Designing a binder for subunit I of a Paenibacillus H+-ATPase

How can a small protein grip a surface that is both oily and charged? The site on this target, subunit I of an archaeal/vacuolar-type H+-ATPase from Paenibacillus, is mostly helical, with leucines and aromatic rings lying among arginines, lysines and glutamates. A binder has to cover the nonpolar groups while leaving the polar ones with a partner or access to water.

The target sequence, which may be a single domain of the subunit: MSRISVQVEDLRRAIQQCEQLRQRLLQQVATVKGISARLQEWKGKSAEELRMKMERFVQGANAKISELEQRIRELEAYISRMLEADRSLGWG

The starting binder, 91 residues long: MSEKEQLIKILDAIDDFIKVLEKEVKKVKMSKKVKKTLKRFKKIAKKLRKELKKKPKKPKLKRIEKIIYKILLGLMDILMKIFKKEEKEEE

Predicted complex (target, then binder):
Amino acid sequence: MSRISVQVEDLRRAIQQCEQLRQRLLQQVATVKGISARLQEWKGKSAEELRMKMERFVQGANAKISELEQRIRELEAYISRMLEADRSLGWG
Amino acid sequence: MSEKEQLIKILDAIDDFIKVLEKEVKKVKMSKKVKKTLKRFKKIAKKLRKELKKKPKKPKLKRIEKIIYKILLGLMDILMKIFKKEEKEEE
Repeated sequence: MSRISVQVEDLRRAIQQCEQLRQRLLQQVATVKGISARLQEWKGKSAEELRMKMERFVQGANAKISELEQRIRELEAYISRMLEADRSLGWG
Repeated sequence: MSEKEQLIKILDAIDDFIKVLEKEVKKVKMSKKVKKTLKRFKKIAKKLRKELKKKPKKPKLKRIEKIIYKILLGLMDILMKIFKKEEKEEE
């Protein structure tokens, strides 16, 4: 197995792990938003405190999701450059 | 909608939230303490549903509402712990 093939395999595994975490966070955000919508009619200081916690969680999770999306794009671009460089050095 | 019916709908949401968190704690391999807390919340939610069927009067409805609030806060705390563990494992 070539050095470039091993490096690409490692990078593709990193992409998969980022994508799996991104999907879990998307599900967590959807869960919290769904629960929040079901509690809309609940009034009072306790309900407000809970909504603030839910909003804080969603904001943090969405920020991490965006970070993971950017990391995936960067890793994909890096793989593309490595594979193009390998082809340019030629087999024939 | 009556106060009883509203609390039952909130308990339905709690049941769904617990189901989601039970799956997440398995995937992330959260501590035994977290799993035990989820089981306790599940048992308390079942008891509250039974108490609501007995048509409790206002003072008991207010106490049930406070317990529901504490469960929801506890579930959000568990979700935050899961998120923080996942974030650290990525690092």

All the structures here are computed models, so every effect on binding is a prediction and not a measurement.

The binder meets the target with its first and third helices. Each design applies one or more swaps to the reference, meaning the best design up to that point, and is compared with it. The starting binder is the first reference. Swaps are always in the binder.

1. What consequence does F83→I + E87→N have for binding? In the binder's third helix, F83 lies against the target's L25, F57, A61 and K64, and E87 rests on that same lysine. Predicted binding becomes much weaker. I83 reaches the target's L25, Q28 and F57 but not A61 or K64. N87 makes only glancing contact, and the binder's E90 loses its salt bridge to K64. Shortening both side chains probably loosens this end of the interface, though their shares of the loss cannot be separated.

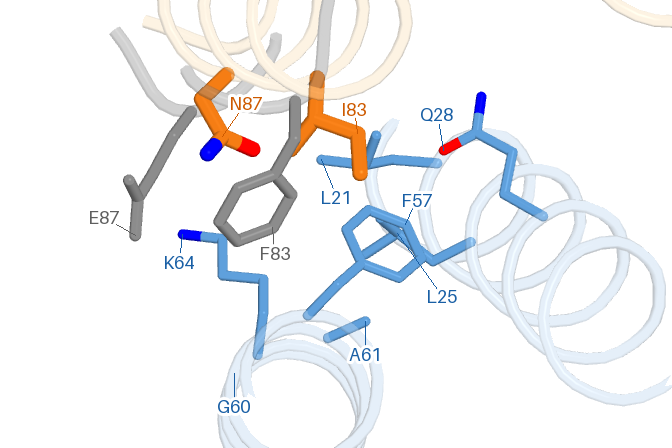
F83→I + E87→N near the target's L25, F57, A61 and K64, with old side chains in gray, new ones in orange and target residues in blue. Throughout, dashed lines are the polar contacts of just the one model drawn; the discussion ignores those that don't recur across predictions.

2. Can you tell whether D77→P affects binding? D77, in the third helix, forms a salt bridge with the target's K53. It seems to: binding weakens sharply in the model. P77 has no lasting contact with the target, and the binder's M76 and E86 lose their contacts with target V32 and Q28. Proline has neither a charge nor a backbone NH, so it probably disturbs the helix as well as removing the ion pair.

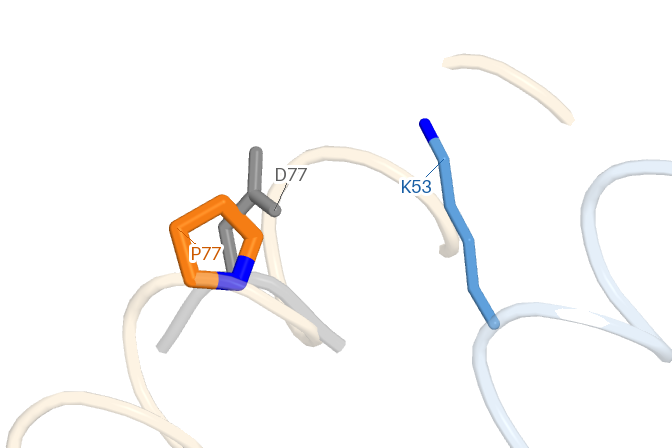
D77→P beside the target's K53.

3. Is binding lower or higher after I10→L + L72→V? I10 in the first helix and L72 in the third both touch the target's L39 and W42, and L72 also meets L50. Far lower, by prediction. L10 keeps the same partners, while V72 holds only L50. Valine is a carbon shorter than leucine and less comfortable in a helix, which makes it the likelier cause, although the swaps are tested together.

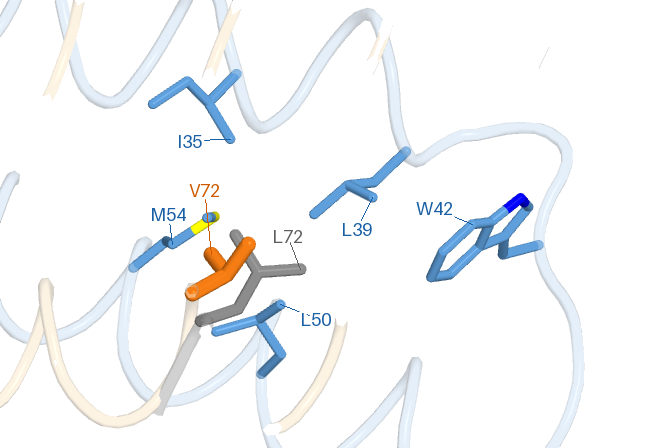
L72→V among the target's L39, W42 and L50.

4. Would the L79→Y variant outcompete the reference for the target? L79 sits in the third helix against the target's Q28 and F57. No, it is predicted to lose by a wide margin. Y79 keeps both partners and adds the target's V32, so the contacts alone do not explain the result. A rigid ring tipped with a hydroxyl may fit poorly in a space that suits leucine.

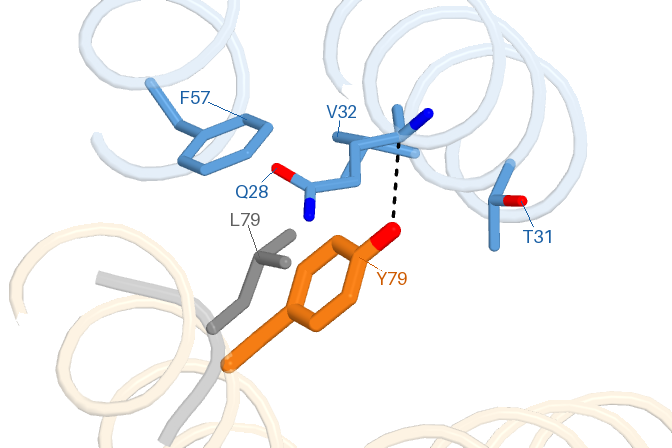
L79→Y with the target's Q28, T31, V32 and F57.

5. Is A13→F one to keep or toss? A13, in the first helix, touches the target's R38. Toss it, since predicted binding worsens greatly. The model cannot place this binder on the target with any certainty, so there are no new contacts to read. Alanine may mark a point where the two proteins approach too closely to admit a ring.

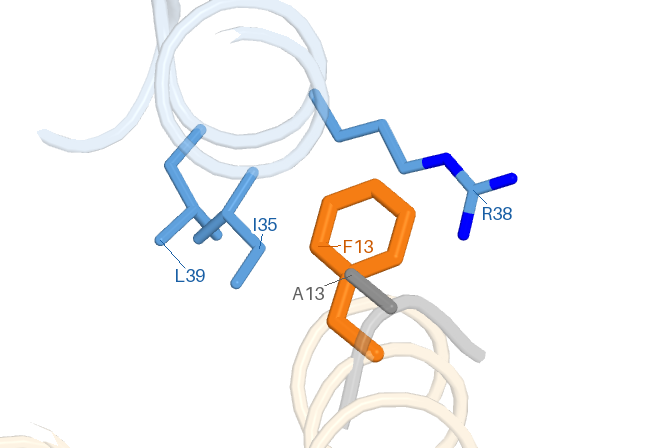
A13→F near the target's I35, R38 and L39.

6. Is the binder weaker or stronger with M76→G? From the middle of the third helix, M76 reaches the target's V32, M54 and F57. Much weaker, according to the model, which finds no dependable arrangement for the complex. Glycine would leave a hole in this nonpolar cluster and make the helix more flexible, and both effects could contribute.

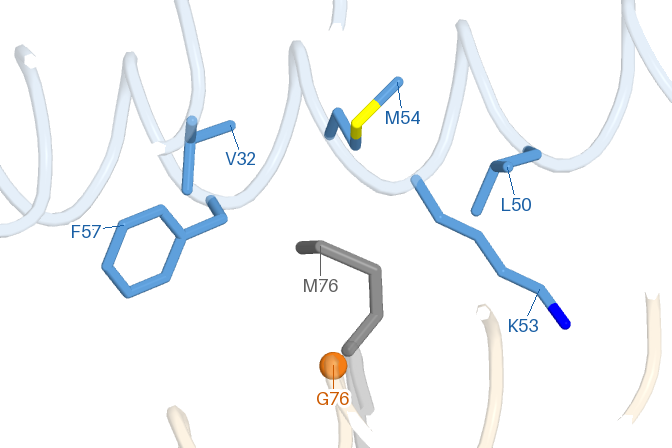
M76→G facing the target's V32, M54 and F57.

7. What does L72→R do to binding? L72 nestles among the target's L39, W42 and L50. Binding is predicted to become far weaker, and the binder's position on the target is left unresolved. Burying a charge among oily groups is costly, which is the likely trouble here. Together with the valine result, this suggests that the site needs both the reach and the nonpolar character of leucine.

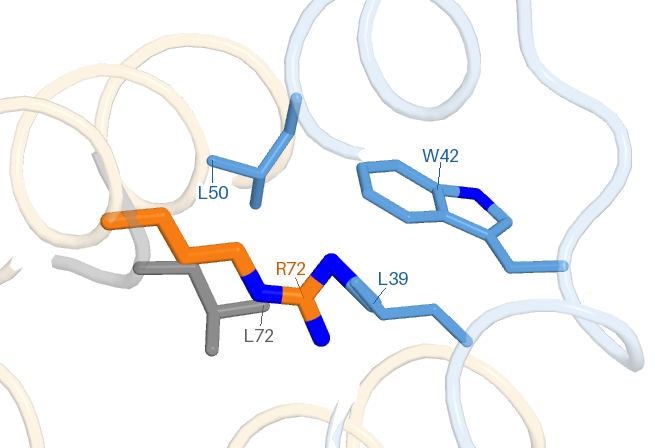
L72→R among the target's L39, W42 and L50.

8. Does F17→Y affect how the binder holds the target? F17 extends from the first helix onto the target's T31 and I35. It seems to: computed binding falls steeply. Y17 touches the same residues, but the binder's third helix loses the contacts of M76 with target V32, D77 with K53 and F83 with A61. The only addition is a hydroxyl, which perhaps finds no room or partner and shifts the way the helices sit.

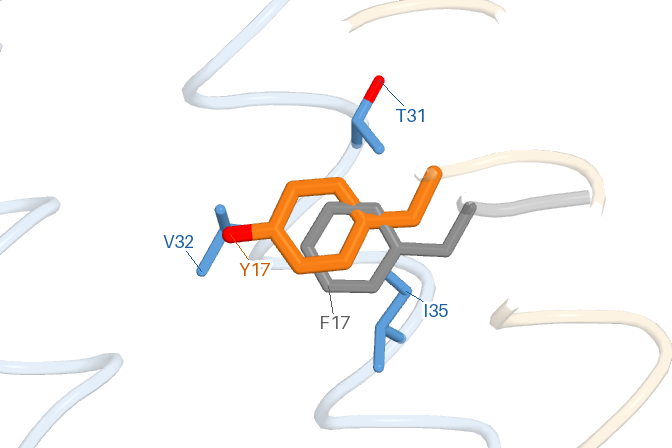
F17→Y beside the target's T31, V32 and I35.

9. Does Y69→P + F83→W leave binding lower or higher? Y69, in the third helix, lies on the target's W42 and S46 and hydrogen-bonds to E49, while F83 touches L25, F57, A61 and K64. Predicted binding is much lower. P69 gives up the hydrogen bond and W83 loses A61. The binder's L73 gains contact with target E49, but its E65, M76 and E86 each lose a partner. Proline may distort the helix, tryptophan may be too broad, or both.

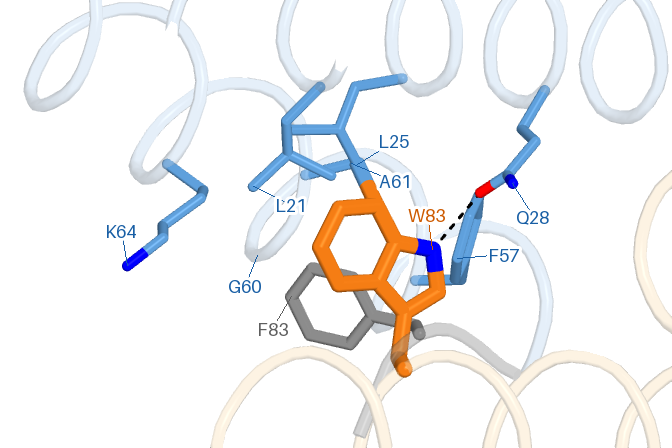
F83→W near the target's L25, F57, A61 and K64.

10. Would the L79→W variant beat the reference to the target? The leucine in question lies against the target's Q28 and F57. No, the model puts it far behind. W79 spreads onto the target's T31 and V32 as well, but the binder's F17 loses T31, and its E90 loses salt bridges to K64 and R71. With tyrosine also faring badly, the likely lesson is that a large ring crowds this position, however much surface it touches.

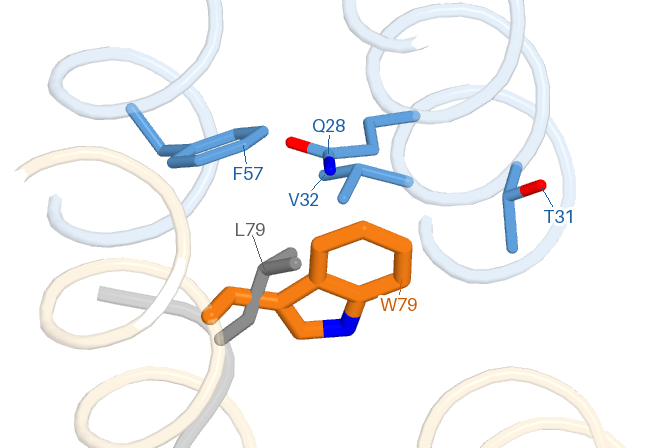
L79→W with the target's Q28, T31, V32 and F57.

11. Should we keep or toss A13→W + E87→D? A13 touches the target's R38, and E87 rests against K64. Toss the pair, as modelled binding is far worse. W13 still meets R38 and D87 forms a salt bridge with K64, but the binder's I10 comes away from target L39. The earlier phenylalanine result points toward bulk at position 13, though this design does not isolate it.

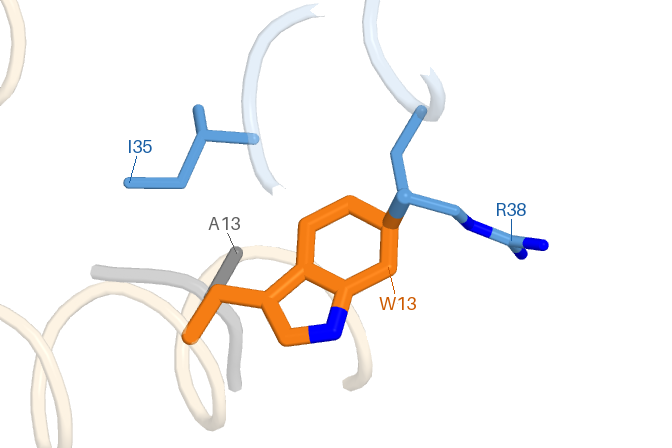
A13→W beside the target's I35 and R38.

12. Weaker or stronger: the binder with M76→V + F83→S? Both original residues touch the target's F57, with M76 also meeting V32 and M54, and F83 meeting L25, A61 and K64. The prediction is a great deal weaker. V76 only brushes the target's L50 and M54, and S83 is similarly distant from L25, Q28 and F57. These short side chains probably leave much of the nonpolar surface poorly covered.

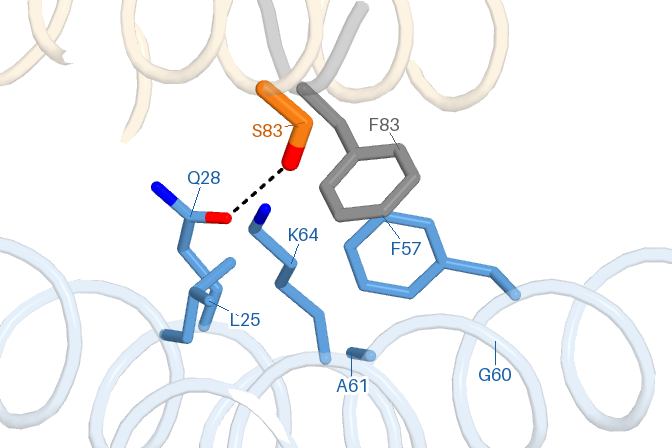
F83→S facing the target's L25, F57, A61 and K64.

13. What follows for binding from Q6→H + A13→Y? In the first helix, Q6 hydrogen-bonds to the backbone of the target's loop residue E41, and A13 touches R38. Binding is expected to become much weaker. H6 loses the bond and just skims the target. Y13 gains target I35 and a hydrogen bond to R38, but at the far end the binder's E86 and E90 lose contact with Q28 and L21. Either swap could be responsible, though another ring at position 13 fits the idea of crowding.

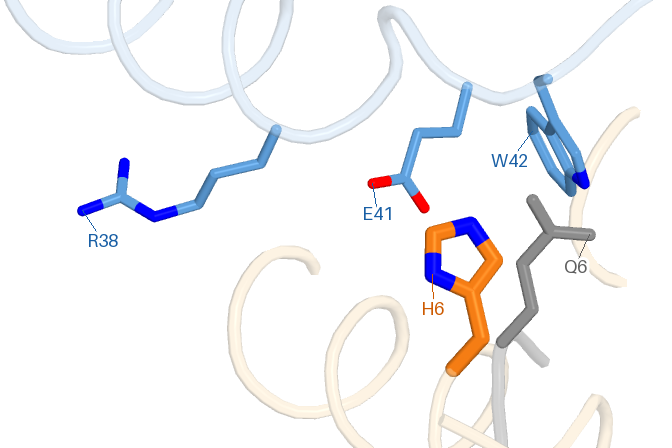
Q6→H near the target's R38, E41 and W42.

14. Can you say whether Y69→N + E87→D affects binding? Y69 touches the target's W42 and S46 and hydrogen-bonds to E49, while E87 lies along K64. It doesn't appear to: predicted binding is about the same, so the reference stays. N69 keeps W42 and S46 without the hydrogen bond, D87 forms a salt bridge with K64, and the binder's L73 picks up E49. Both positions may be tolerant, or a gain may offset a loss. Either reading casts more suspicion on tryptophan in design 11.

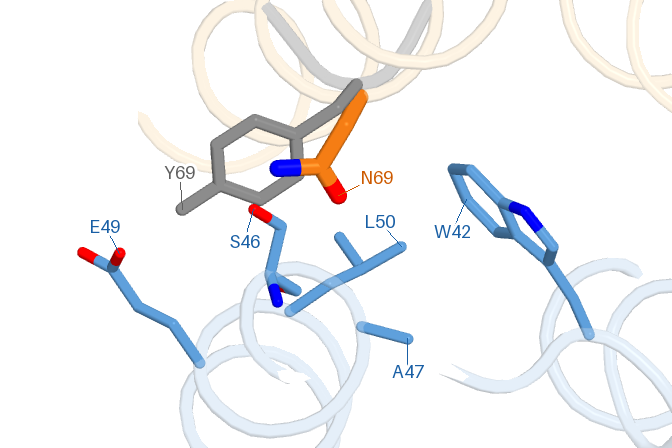
Y69→N near the target's W42, S46 and E49.

15. Is binding lower or higher with E86→Q? Late in the third helix, E86 touches the target's L21, forms a salt bridge with R24 and hydrogen-bonds to Q28. Higher in the model, and this design becomes the reference. Q86 keeps only L21. Elsewhere the binder's L7, E24 and Y69 gain close contact with target W42, Q28 and A47, while I10 loses L39, A13 loses R38 and Y69 loses its bond to E49. These contacts offer no clear explanation. A neutral amide may be easier to shield from water beside a leucine, or may free the target's R24 to pair with the binder's E24.

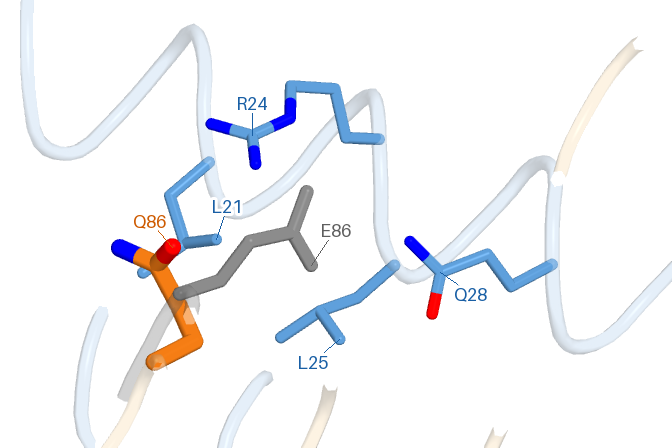
E86→Q near the target's L21, R24 and Q28.

16. Would adding V20→M + K27→I outcompete this new reference? In the first helix, V20 now only grazes the target's Q27, Q28 and T31, and K27 lies against R24. Yes, plausibly it would: predicted binding improves, and both swaps join Q86 in the reference. M20 settles onto the target's Q28 and T31, while I27 keeps the contact with R24. Methionine probably fills a gap, and isoleucine removes a positive charge beside an arginine, but neither can be credited alone.

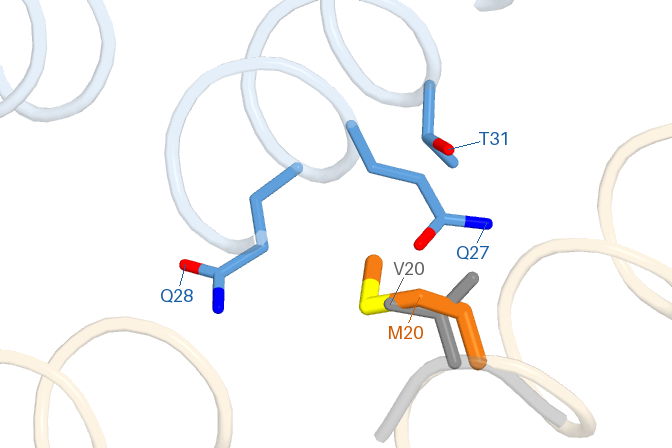
V20→M beside the target's Q27, Q28 and T31.

17. F17→Y + E24→R: keep or toss? F17 lies on the target's T31 and I35, while the binder's E24, also in the first helix, has a salt bridge to target R24 and a hydrogen bond to Q28. Toss, because computed binding drops a long way. Y17 keeps its partners, but the new arginine trades both polar links for a hydrogen bond to target Q27. The binder gains contacts with L39 and R38, while its I27, I68 and Y69 lose theirs with R24, W42 and A47. Placing arginine near arginine probably hurts, yet F17→Y alone was already very costly in design 8.

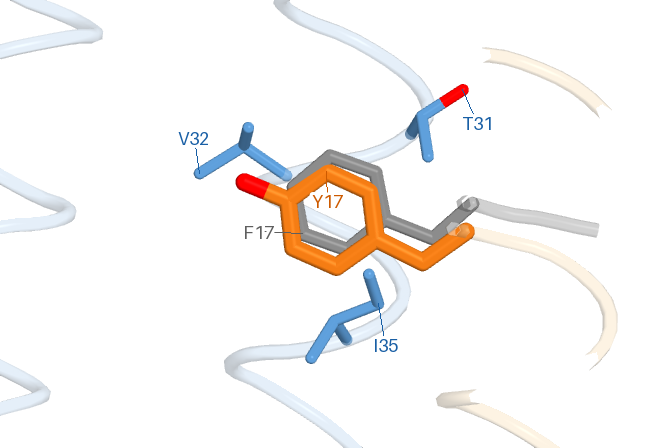
F17→Y with the target's T31, V32 and I35.

18. Is the binder weaker or stronger with E24→Q + E90→R? The binder's E24 pairs with the target's R24 and Q28. E90, at the end of the third helix, forms a salt bridge with target K64 but also sits near the like-charged E67. Weaker, by prediction, so the reference stands. Q24 keeps only the hydrogen bond to Q28, and R90 rests on the target's L21. Smaller contacts shift in both directions elsewhere. Giving up the salt bridges is the likely cost, though it cannot be assigned to one swap.

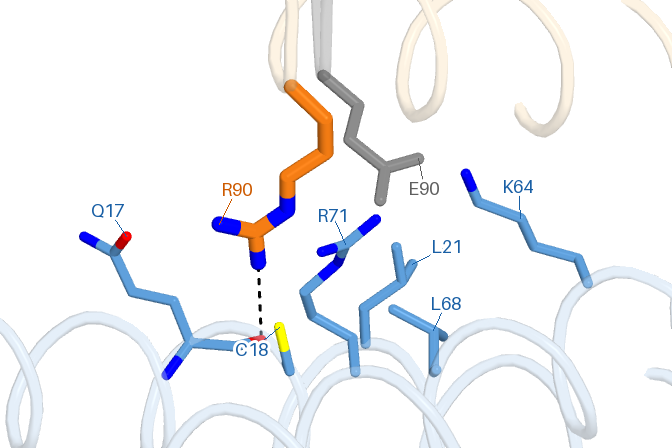
E90→R near the target's L21, K64 and R71.

The best design overall is design 16, which carries V20→M + K27→I + E86→Q. It is predicted to bind better than the starting binder, and its interface is modelled with confidence.

Its sequence: MSEKEQLIKILDAIDDFIKMLEKEVKIVKMSKKVKKTLKRFKKIAKKLRKELKKKPKKPKLKRIEKIIYKILLGLMDILMKIFKKQEKEEE

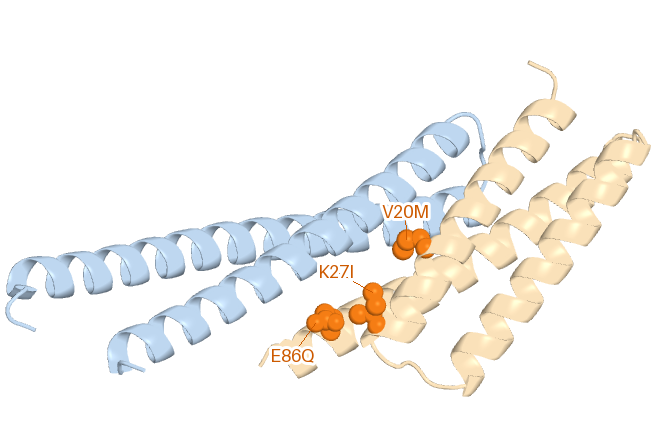
The final complex, with the target in pale blue, the binder in pale orange and the side chains that differ from the start as orange spheres.

What does this target want from a binder? The predictions favor a closely fitted nonpolar core on an unbroken third helix. That means leucine at binder position 72 for the target's L39 and L50, a long methionine at 76 for V32, M54 and F57, and leucine at 79 beside Q28 and F57. Phenylalanine at 83 covers L25, F57 and A61, although its replacements are tested only alongside other swaps. On the first helix, the models favor a small residue at 13, phenylalanine at 17 against target T31 and I35, and methionine at 20 together with isoleucine at 27.

Around that core, the predictions favor keeping the binder's acidic E24, D77 and E90 opposite the target's R24, K53 and K64, though no design tests the loss of just one of those charges cleanly. At position 86 they prefer neutral glutamine, even at the price of a salt bridge, and positions 69 and 87 accept asparagine and aspartate as a pair. They argue against rings at 13 and 79, a hydroxyl on the ring at 17, a charge at 72, shortened core side chains, and proline or glycine within the third helix.